# A nanobody against a Gemmiger DUF3783 domain

An arginine on a β-strand marks this site on the DUF3783 domain-containing protein from Gemmiger. Its positive charge sits beside a hydrophobic patch, between helices that carry charges of their own. Our binder is a 116-residue nanobody. All structures and effects here come from computational prediction, not from measurement.

Target sequence: MKAHIVREPRCVLLWRVGADTPGYDALQRIARANKVQLRCVADGDLGALVGDLCAGRPAPDCAPLLAVPDTPALILSGMRHDNGELSAFLDTLKTAGFAVPVRCMVTPTNKSWTLAQLLMELAREHEAVTGKAEP

Starting nanobody: EVQLVESGGGLVQAGGSLGLSCSASGLDIDIDYMGWYRQAPGKQREFVARIYSSGIIKYADTVKGRFTISRDNAKNTVYLQMNSLKPEDTAVYYCSSRILYPLEYWGQGTLVTVSS

Folding the sequences together gives this model.
């Protein structure tokens, strides 16, 4: 038996997603229905660990010198992928008119990254998905 | 449940051609990409080709000009046309799909043997 299984907090970190994002009301409604906490993250959070942000733990107020991409992103934690829960959540959002193509599942590996590190990796990994080249 | 099923593997002589296909079931959402990897005996699994939802295509240097990836979105099926096959192309070929970073699904593989 593995000695420890850590349940990730049920939340979505929202980078550049807010009240002016098309479908934001649907996102709030669907997240509430699924007991998923929405957490808006900002430049002051860039030095915080992804896992700490998902848990709602206080983050150091530091920003890296390098600019991160402004592309909206969803960082999803705590929903199971092996039973279809995660995909059903995403499909429900899409059907309701909310779609953000840069999406990431929180993992034991990337929860130990800073938000900045994750966002830079997501930009690289989604360059071909969005058809958008880095400036 | 997401399932990826490869088909089209077999034995072919060097210089010949072979077409692989991979159909995905259980995928109701946009995916980031579908693609192919291969693993020769005693070697690490290596990237072969990938087609993104945007239509962008990437190939490994070792297959450029010989292999062509394509996709039928209506059928959720990806194809790999392999031309000018060499004995070093002998491997188990795996279909893969990324639904969202970094979650990838894999097929069970189909054996391609290229005889000299």

Numbering runs sequentially along each chain, without an antibody scheme. Substitutions are always in the binder, and each mutant is built on and compared with the current lead, initially the starting nanobody.

## The three binding loops

For D30G+I56W+L103F, the predicted effect on binding is strongly unfavorable. In the lead, Asp30 of CDR1 forms a salt bridge with the target's Lys94, Ile56 of CDR2 rests on its Ala128, and Leu103 of CDR3 meets its His81 and Met105. The mutant cannot be placed reliably, so lost charge and added bulk are both suspects.

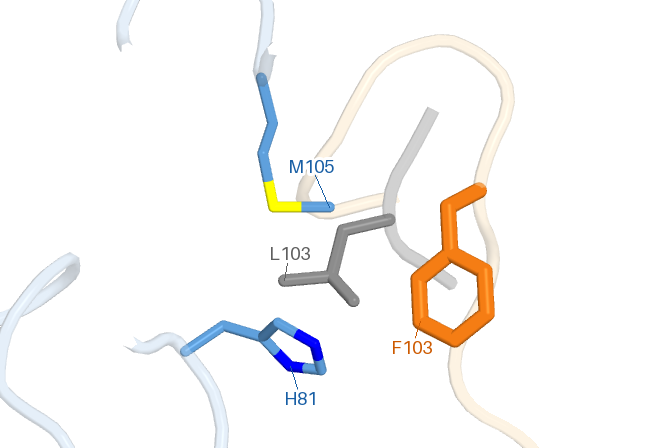
L103F overlaid on the lead's pose near the target's His81 and Met105, with the old side chain gray, the new one orange and target residues blue. Each close-up shows one of several predicted models, with close polar atoms joined by dashes; the discussion ignores those that don't recur across predictions.

The mutant carrying D28G+D30Q+Y105L matches the lead in predicted binding. Gln30 trades the salt bridge for a hydrogen bond to the target's Lys94, and its backbone bonds to Asp91 instead of Arg103. Positions 28 and 105 only graze the target, before and after. Gains and losses may cancel, and the lead stays.

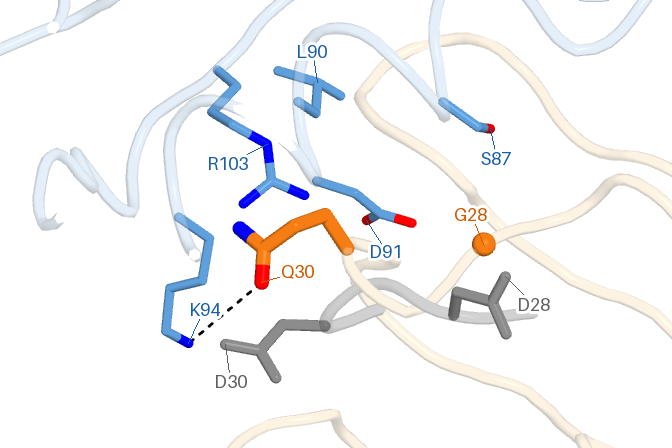
D30Q and D28G near the target's Ser87, Asp91, Lys94 and Arg103.

## CDR3 and the central strand

L100D is predicted to make the binder far less potent. Leu100 lies against the target's Leu90, Arg103, Cys104 and Met105, and with aspartate no dependable complex emerges. Despite the nearby arginine, burying a carboxylate in this largely nonpolar patch probably costs too much.

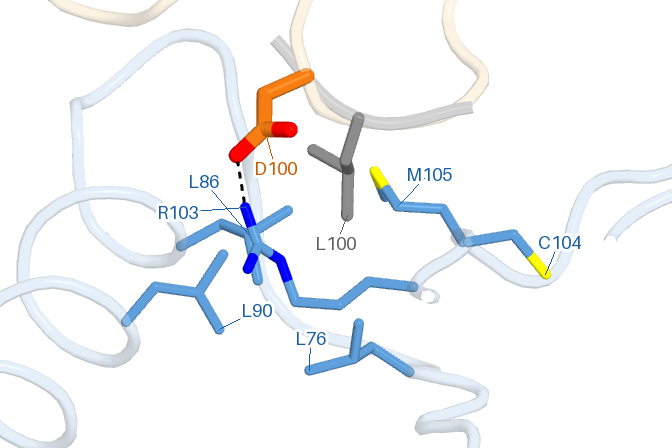
L100D among the target's Leu90, Arg103, Cys104 and Met105.

For L100M, the computed verdict is unfavorable. Methionine keeps leucine's partners and also reaches the target's Leu86. However, the binder's Arg98 loses its hydrogen bond to the backbone of target Glu125, and Tyr101 loses its bond to target Glu121. The extra packing may not repay those losses.

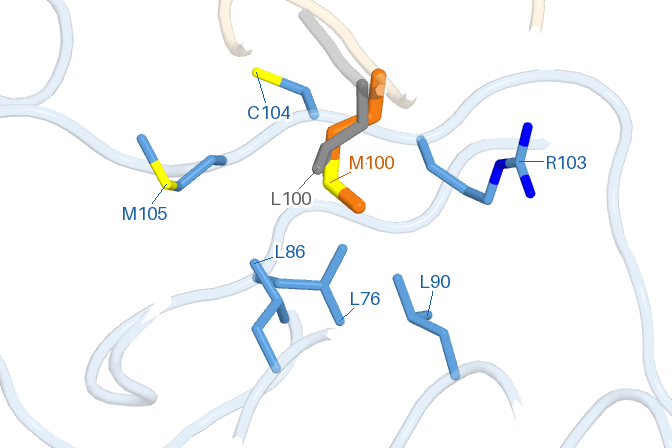
L100M among the target's Leu86, Leu90, Cys104 and Met105.

With I56T+I99V+Y101P, the binder falls far below the lead in predicted binding, and its position becomes uncertain. Ile99 only brushes the target, but Tyr101 packs against the target's Cys104, Glu121, Leu122 and Glu125 and pairs its backbone with Met105. Proline lacks both the aromatic ring and a backbone NH, making it a plausible but unproven cause.

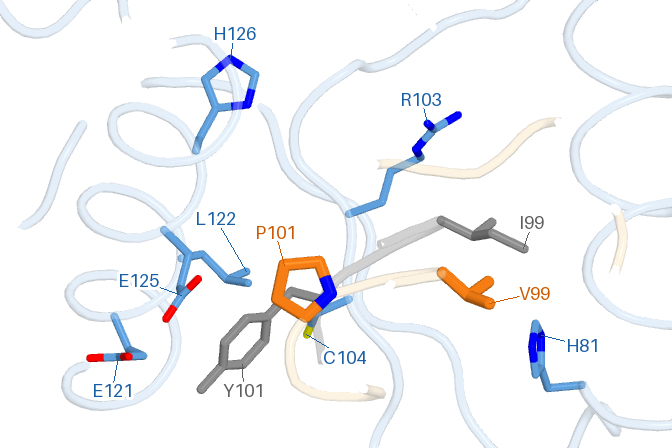
Y101P and I99V near the target's Arg103, Cys104, Leu122 and Glu125.

I56N+Y101G+L103Y is expected to weaken binding greatly. No convincing arrangement is found. Glycine removes Tyr101's packing and its hydrogen bond to the target's Glu121, although the replaced hydrophobic side chains at binder positions 56 and 103 could matter too.

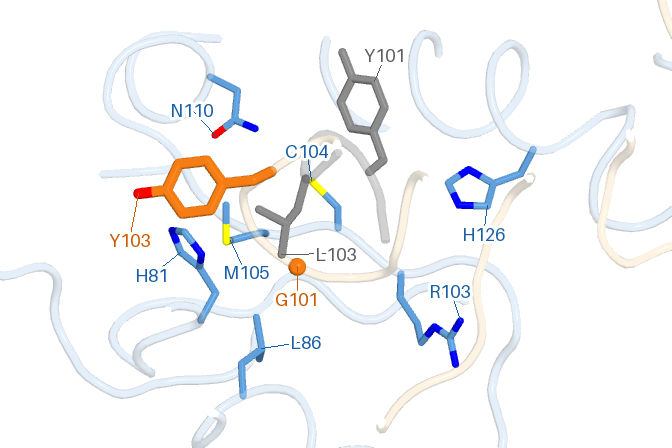
Y101G and L103Y overlaid on the lead's pose near the target's His81, Cys104 and Met105.

For D28G+L100M+L103T, the prediction is favorable, and this mutant becomes the current lead. Met100 now reaches the target's Leu76 as well as Leu86, while Thr103 only skims His81 and Met105. CDR1 gains backbone hydrogen bonds, from Leu27 to target Ser87 and from Ile29 and Asp30 to target Asp91. Asp30's salt bridge moves from the target's Lys94 to Arg103.

Gly28 may help the loop settle by adding flexibility and removing a negative charge near the target's Asp91. Since L100M alone scores worse, the gain seems to depend on the combination.

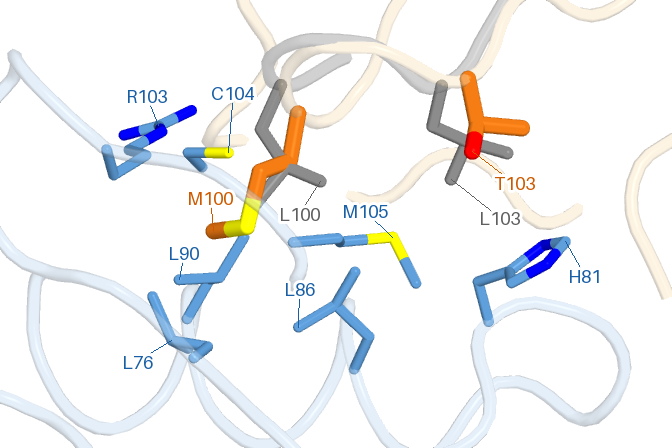
L100M and L103T near the target's Leu76, His81, Leu86 and Met105.

## CDR1 and CDR3 around the target's Arg103

The mutant bearing D30A+I31R+I99N trails the new lead badly in predicted binding and has no trustworthy pose. Alanine cannot keep Asp30's salt bridge to the target's Arg103, and Arg31 may bring a like charge close to it. Position 99, whose backbone bonds to that same arginine, also changes, so the causes remain entangled.

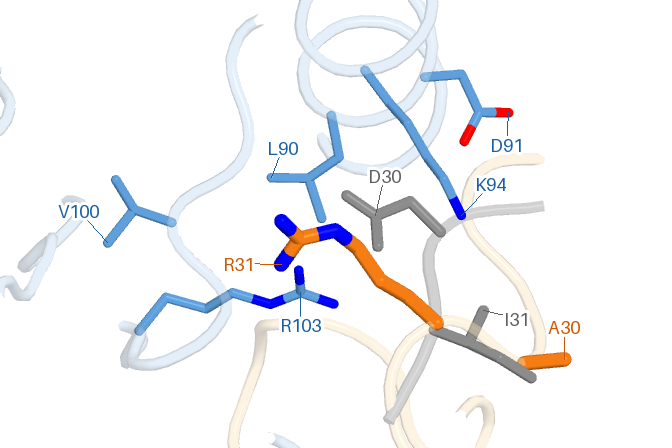
D30A and I31R overlaid on the lead's pose near the target's Asp91, Lys94 and Arg103.

G28R+D32S+Y101H is predicted to leave the binder much less potent. The model cannot seat it with confidence. Serine removes Asp32's salt bridge to the target's Arg103, arginine adds bulk near target Ser87, and histidine is smaller and more polar than Tyr101. Any of these could contribute.

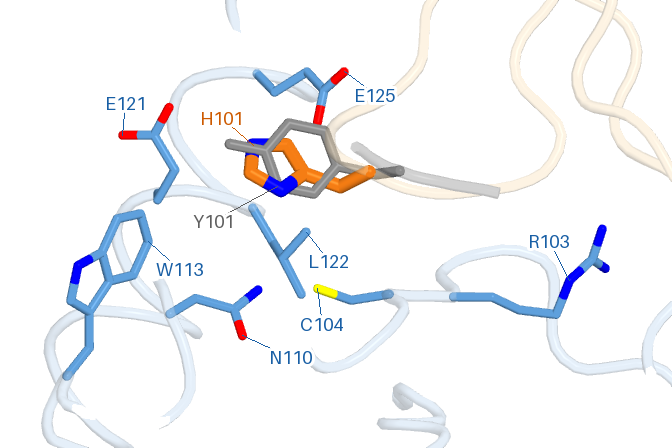
Y101H near the target's Cys104, Glu121, Leu122 and Glu125.

For D30Q alone, the modelled effect is unfavorable. Gln30 still touches the target's Lys94 and bonds to the backbone of Leu90, but the salt bridge to Arg103 and the backbone bonds to Asp91 and Arg103 disappear. Aspartate appears to suit this lead better. The earlier neutral result involved a different background and companion substitutions.

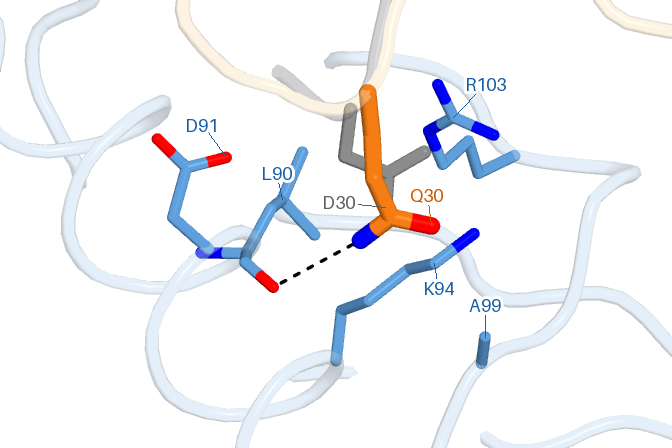
D30Q near the target's Leu90, Asp91, Lys94 and Arg103.

Carrying T103P, the binder greatly underperforms the lead in predicted binding, with no reliable placement. Thr103's faint contact with the target's His81 and Met105 does not explain this. A second proline directly after the binder's Pro102 may distort CDR3.

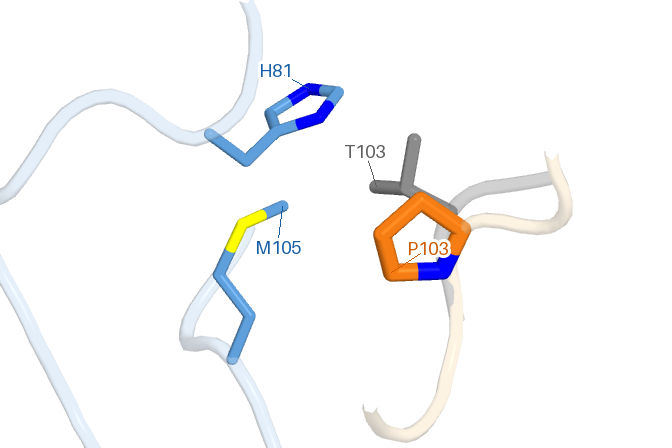
T103P beside the target's His81 and Met105.

I56L+R98K+Y101S is expected to reduce potency sharply, and the binding mode is unresolved. In the lead, Arg98 holds the target's Glu125 by a salt bridge and a bond to its backbone. Lysine keeps the charge but not that geometry, serine gives up Tyr101's ring, and leucine reshapes the contact with target Ala128 and Gly131. Their effects cannot be separated.

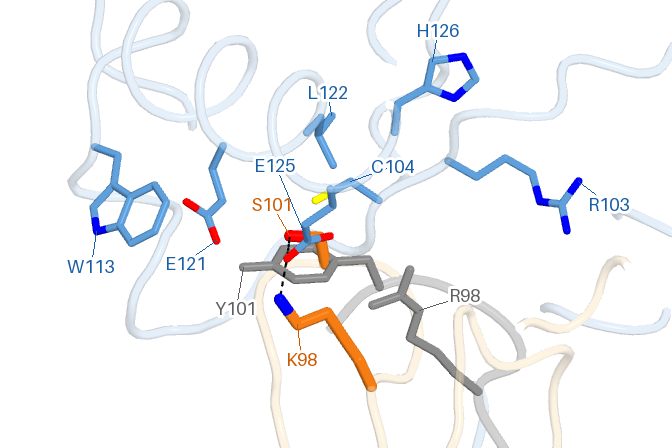
Y101S and R98K near the target's Glu121, Leu122 and Glu125.

For I29T, the predicted effect is neutral, so the lead keeps isoleucine. Threonine preserves the backbone bond to the target's Asp91 and exchanges packing for another hydrogen bond to it, apparently an even trade.

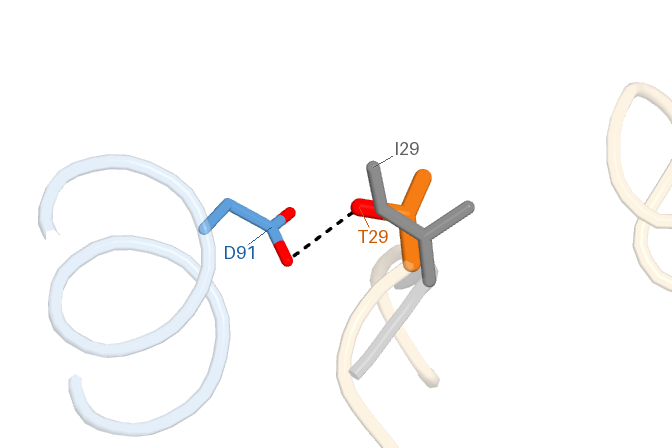
I29T beside the target's Asp91.

The mutant with L27I+I29R+M100I ranks far below the lead in predicted binding and yields no credible complex. Leu27 and Ile29 bond through their backbones to the target's Ser87 and Asp91, and new side chains could disturb that fit. Branched isoleucine may also lack Met100's reach toward target Leu76 and Leu86.

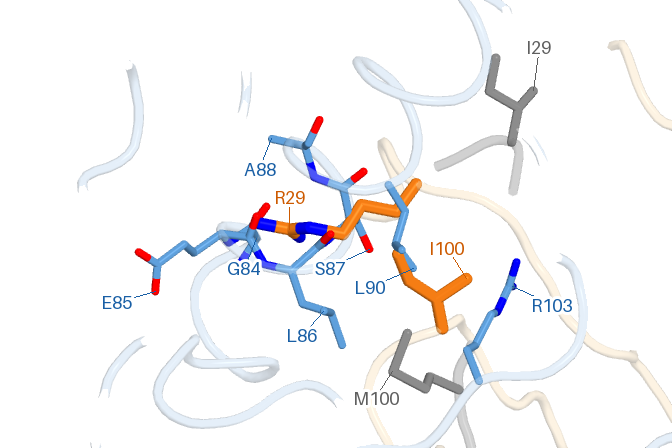
M100I and I29R overlaid on the lead's pose near the target's Leu86, Ser87, Leu90 and Arg103.

## The edges of the site

Y105L is predicted to make the binder more potent, and it joins the current lead. At the end of CDR3, Tyr105 hydrogen-bonds to the target's His81, whereas leucine packs against His81 and Asp82. The binder's framework residue Val2 gains packing and a backbone bond with target Asp82, and the bond to target Ser87 passes from Leu27 to Gly28. The smaller side chain may let this edge close up, a benefit not evident in the earlier combination containing Y105L.

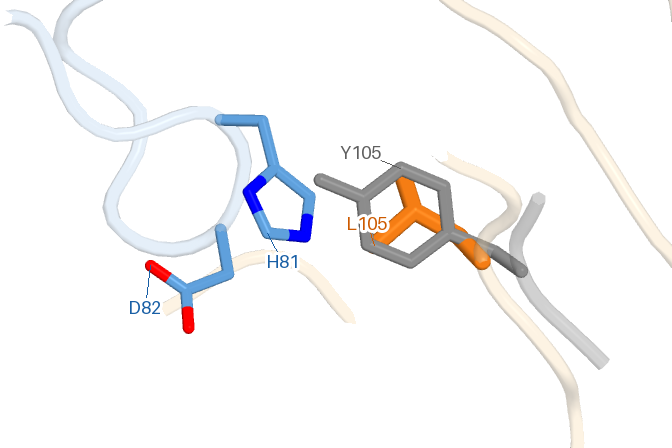
Y105L beside the target's His81 and Asp82.

For Y52L, the computed call is neutral, and tyrosine stays. Packing at this CDR2 position shifts from the target's Ala128 and Val129 to Val129 and Thr130. The binder's Tyr33 picks up target Val129 and Lys58 bonds to the backbone of target Ala128, perhaps offsetting Ile56's lost contact with target Gly131.

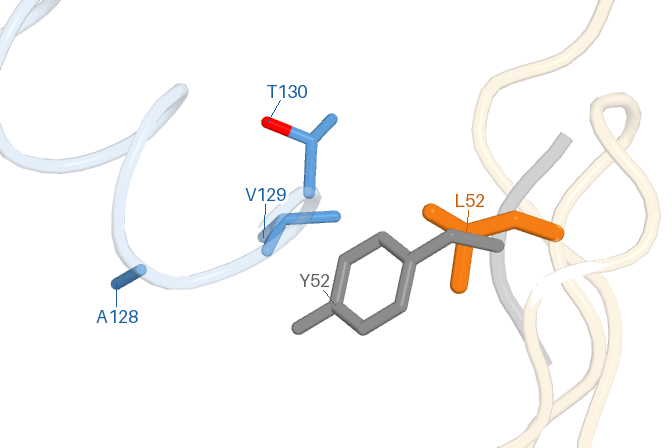
Y52L beside the target's Ala128, Val129 and Thr130.

With G28R+I56Y+K58Q, predicted binding drops far below the lead's, and the pose is uncertain. Lys58 has only a marginal contact to lose. Arginine could crowd Gly28's backbone bond to the target's Ser87, and tyrosine may fit poorly where Ile56 meets target Ala128 and Gly131.

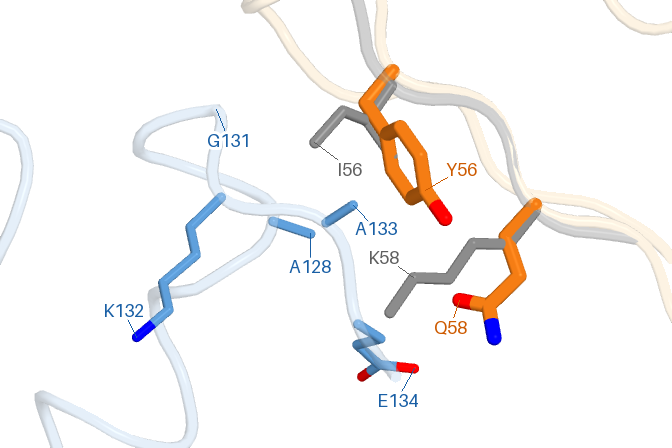
I56Y and K58Q overlaid on the lead's pose near the target's Ala128, Gly131 and Lys132.

I29F+D32L+K58Q is expected to make the binder far less potent. No dependable structure results. Leucine cannot replace Asp32's salt bridge to the target's Arg103, and phenylalanine may crowd the helix bearing target Asp91, but neither is tested alone.

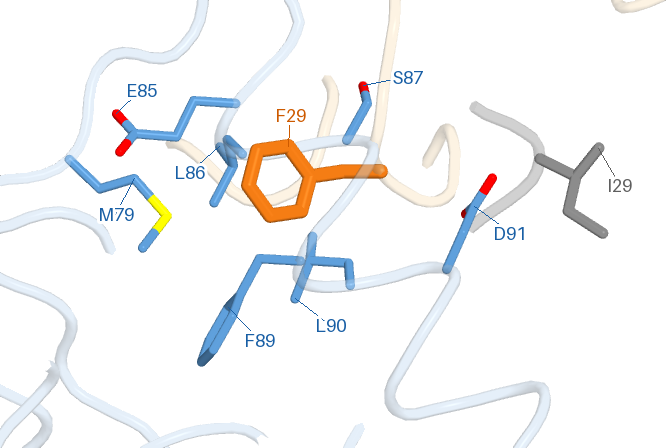
I29F overlaid on the lead's pose near the target's Ser87, Leu90 and Asp91.

## The whole interface

The best design carries D28G+L100M+L103T+Y105L. It is predicted to bind far better than the starting nanobody, with moderate confidence in the modelled interface.

Final sequence: EVQLVESGGGLVQAGGSLGLSCSASGLGIDIDYMGWYRQAPGKQREFVARIYSSGIIKYADTVKGRFTISRDNAKNTVYLQMNSLKPEDTAVYYCSSRIMYPTELWGQGTLVTVSS

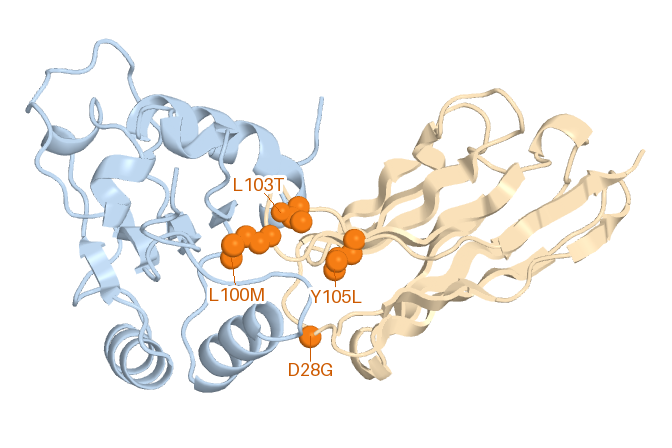
The final complex, with the target pale blue, the binder pale orange and side chains that differ from the start as orange spheres.

The predictions favor a hydrophobic residue at binder position 100, over the target's leucines and central strand; methionine serves when accompanied by Gly28 and Thr103. Asp30 and Asp32 complement the target's Arg103, while the CDR1 backbone bonds to its Ser87 and Asp91. Tyr101 and Arg98 engage the helix bearing target Glu121 and Glu125, and leucine at binder position 105 suits the target's His81–Asp82 loop. Binder position 29 tolerates threonine, and position 52 tolerates leucine.

The predictions argue against aspartate at binder position 100, proline at 103 and, in this setting, glutamine at 30. Every mutant replacing the binder's Tyr101, Asp32 or Ile56 also fares far worse. Those substitutions always come with others, so keeping these residues is prudent, though their individual importance is unproven.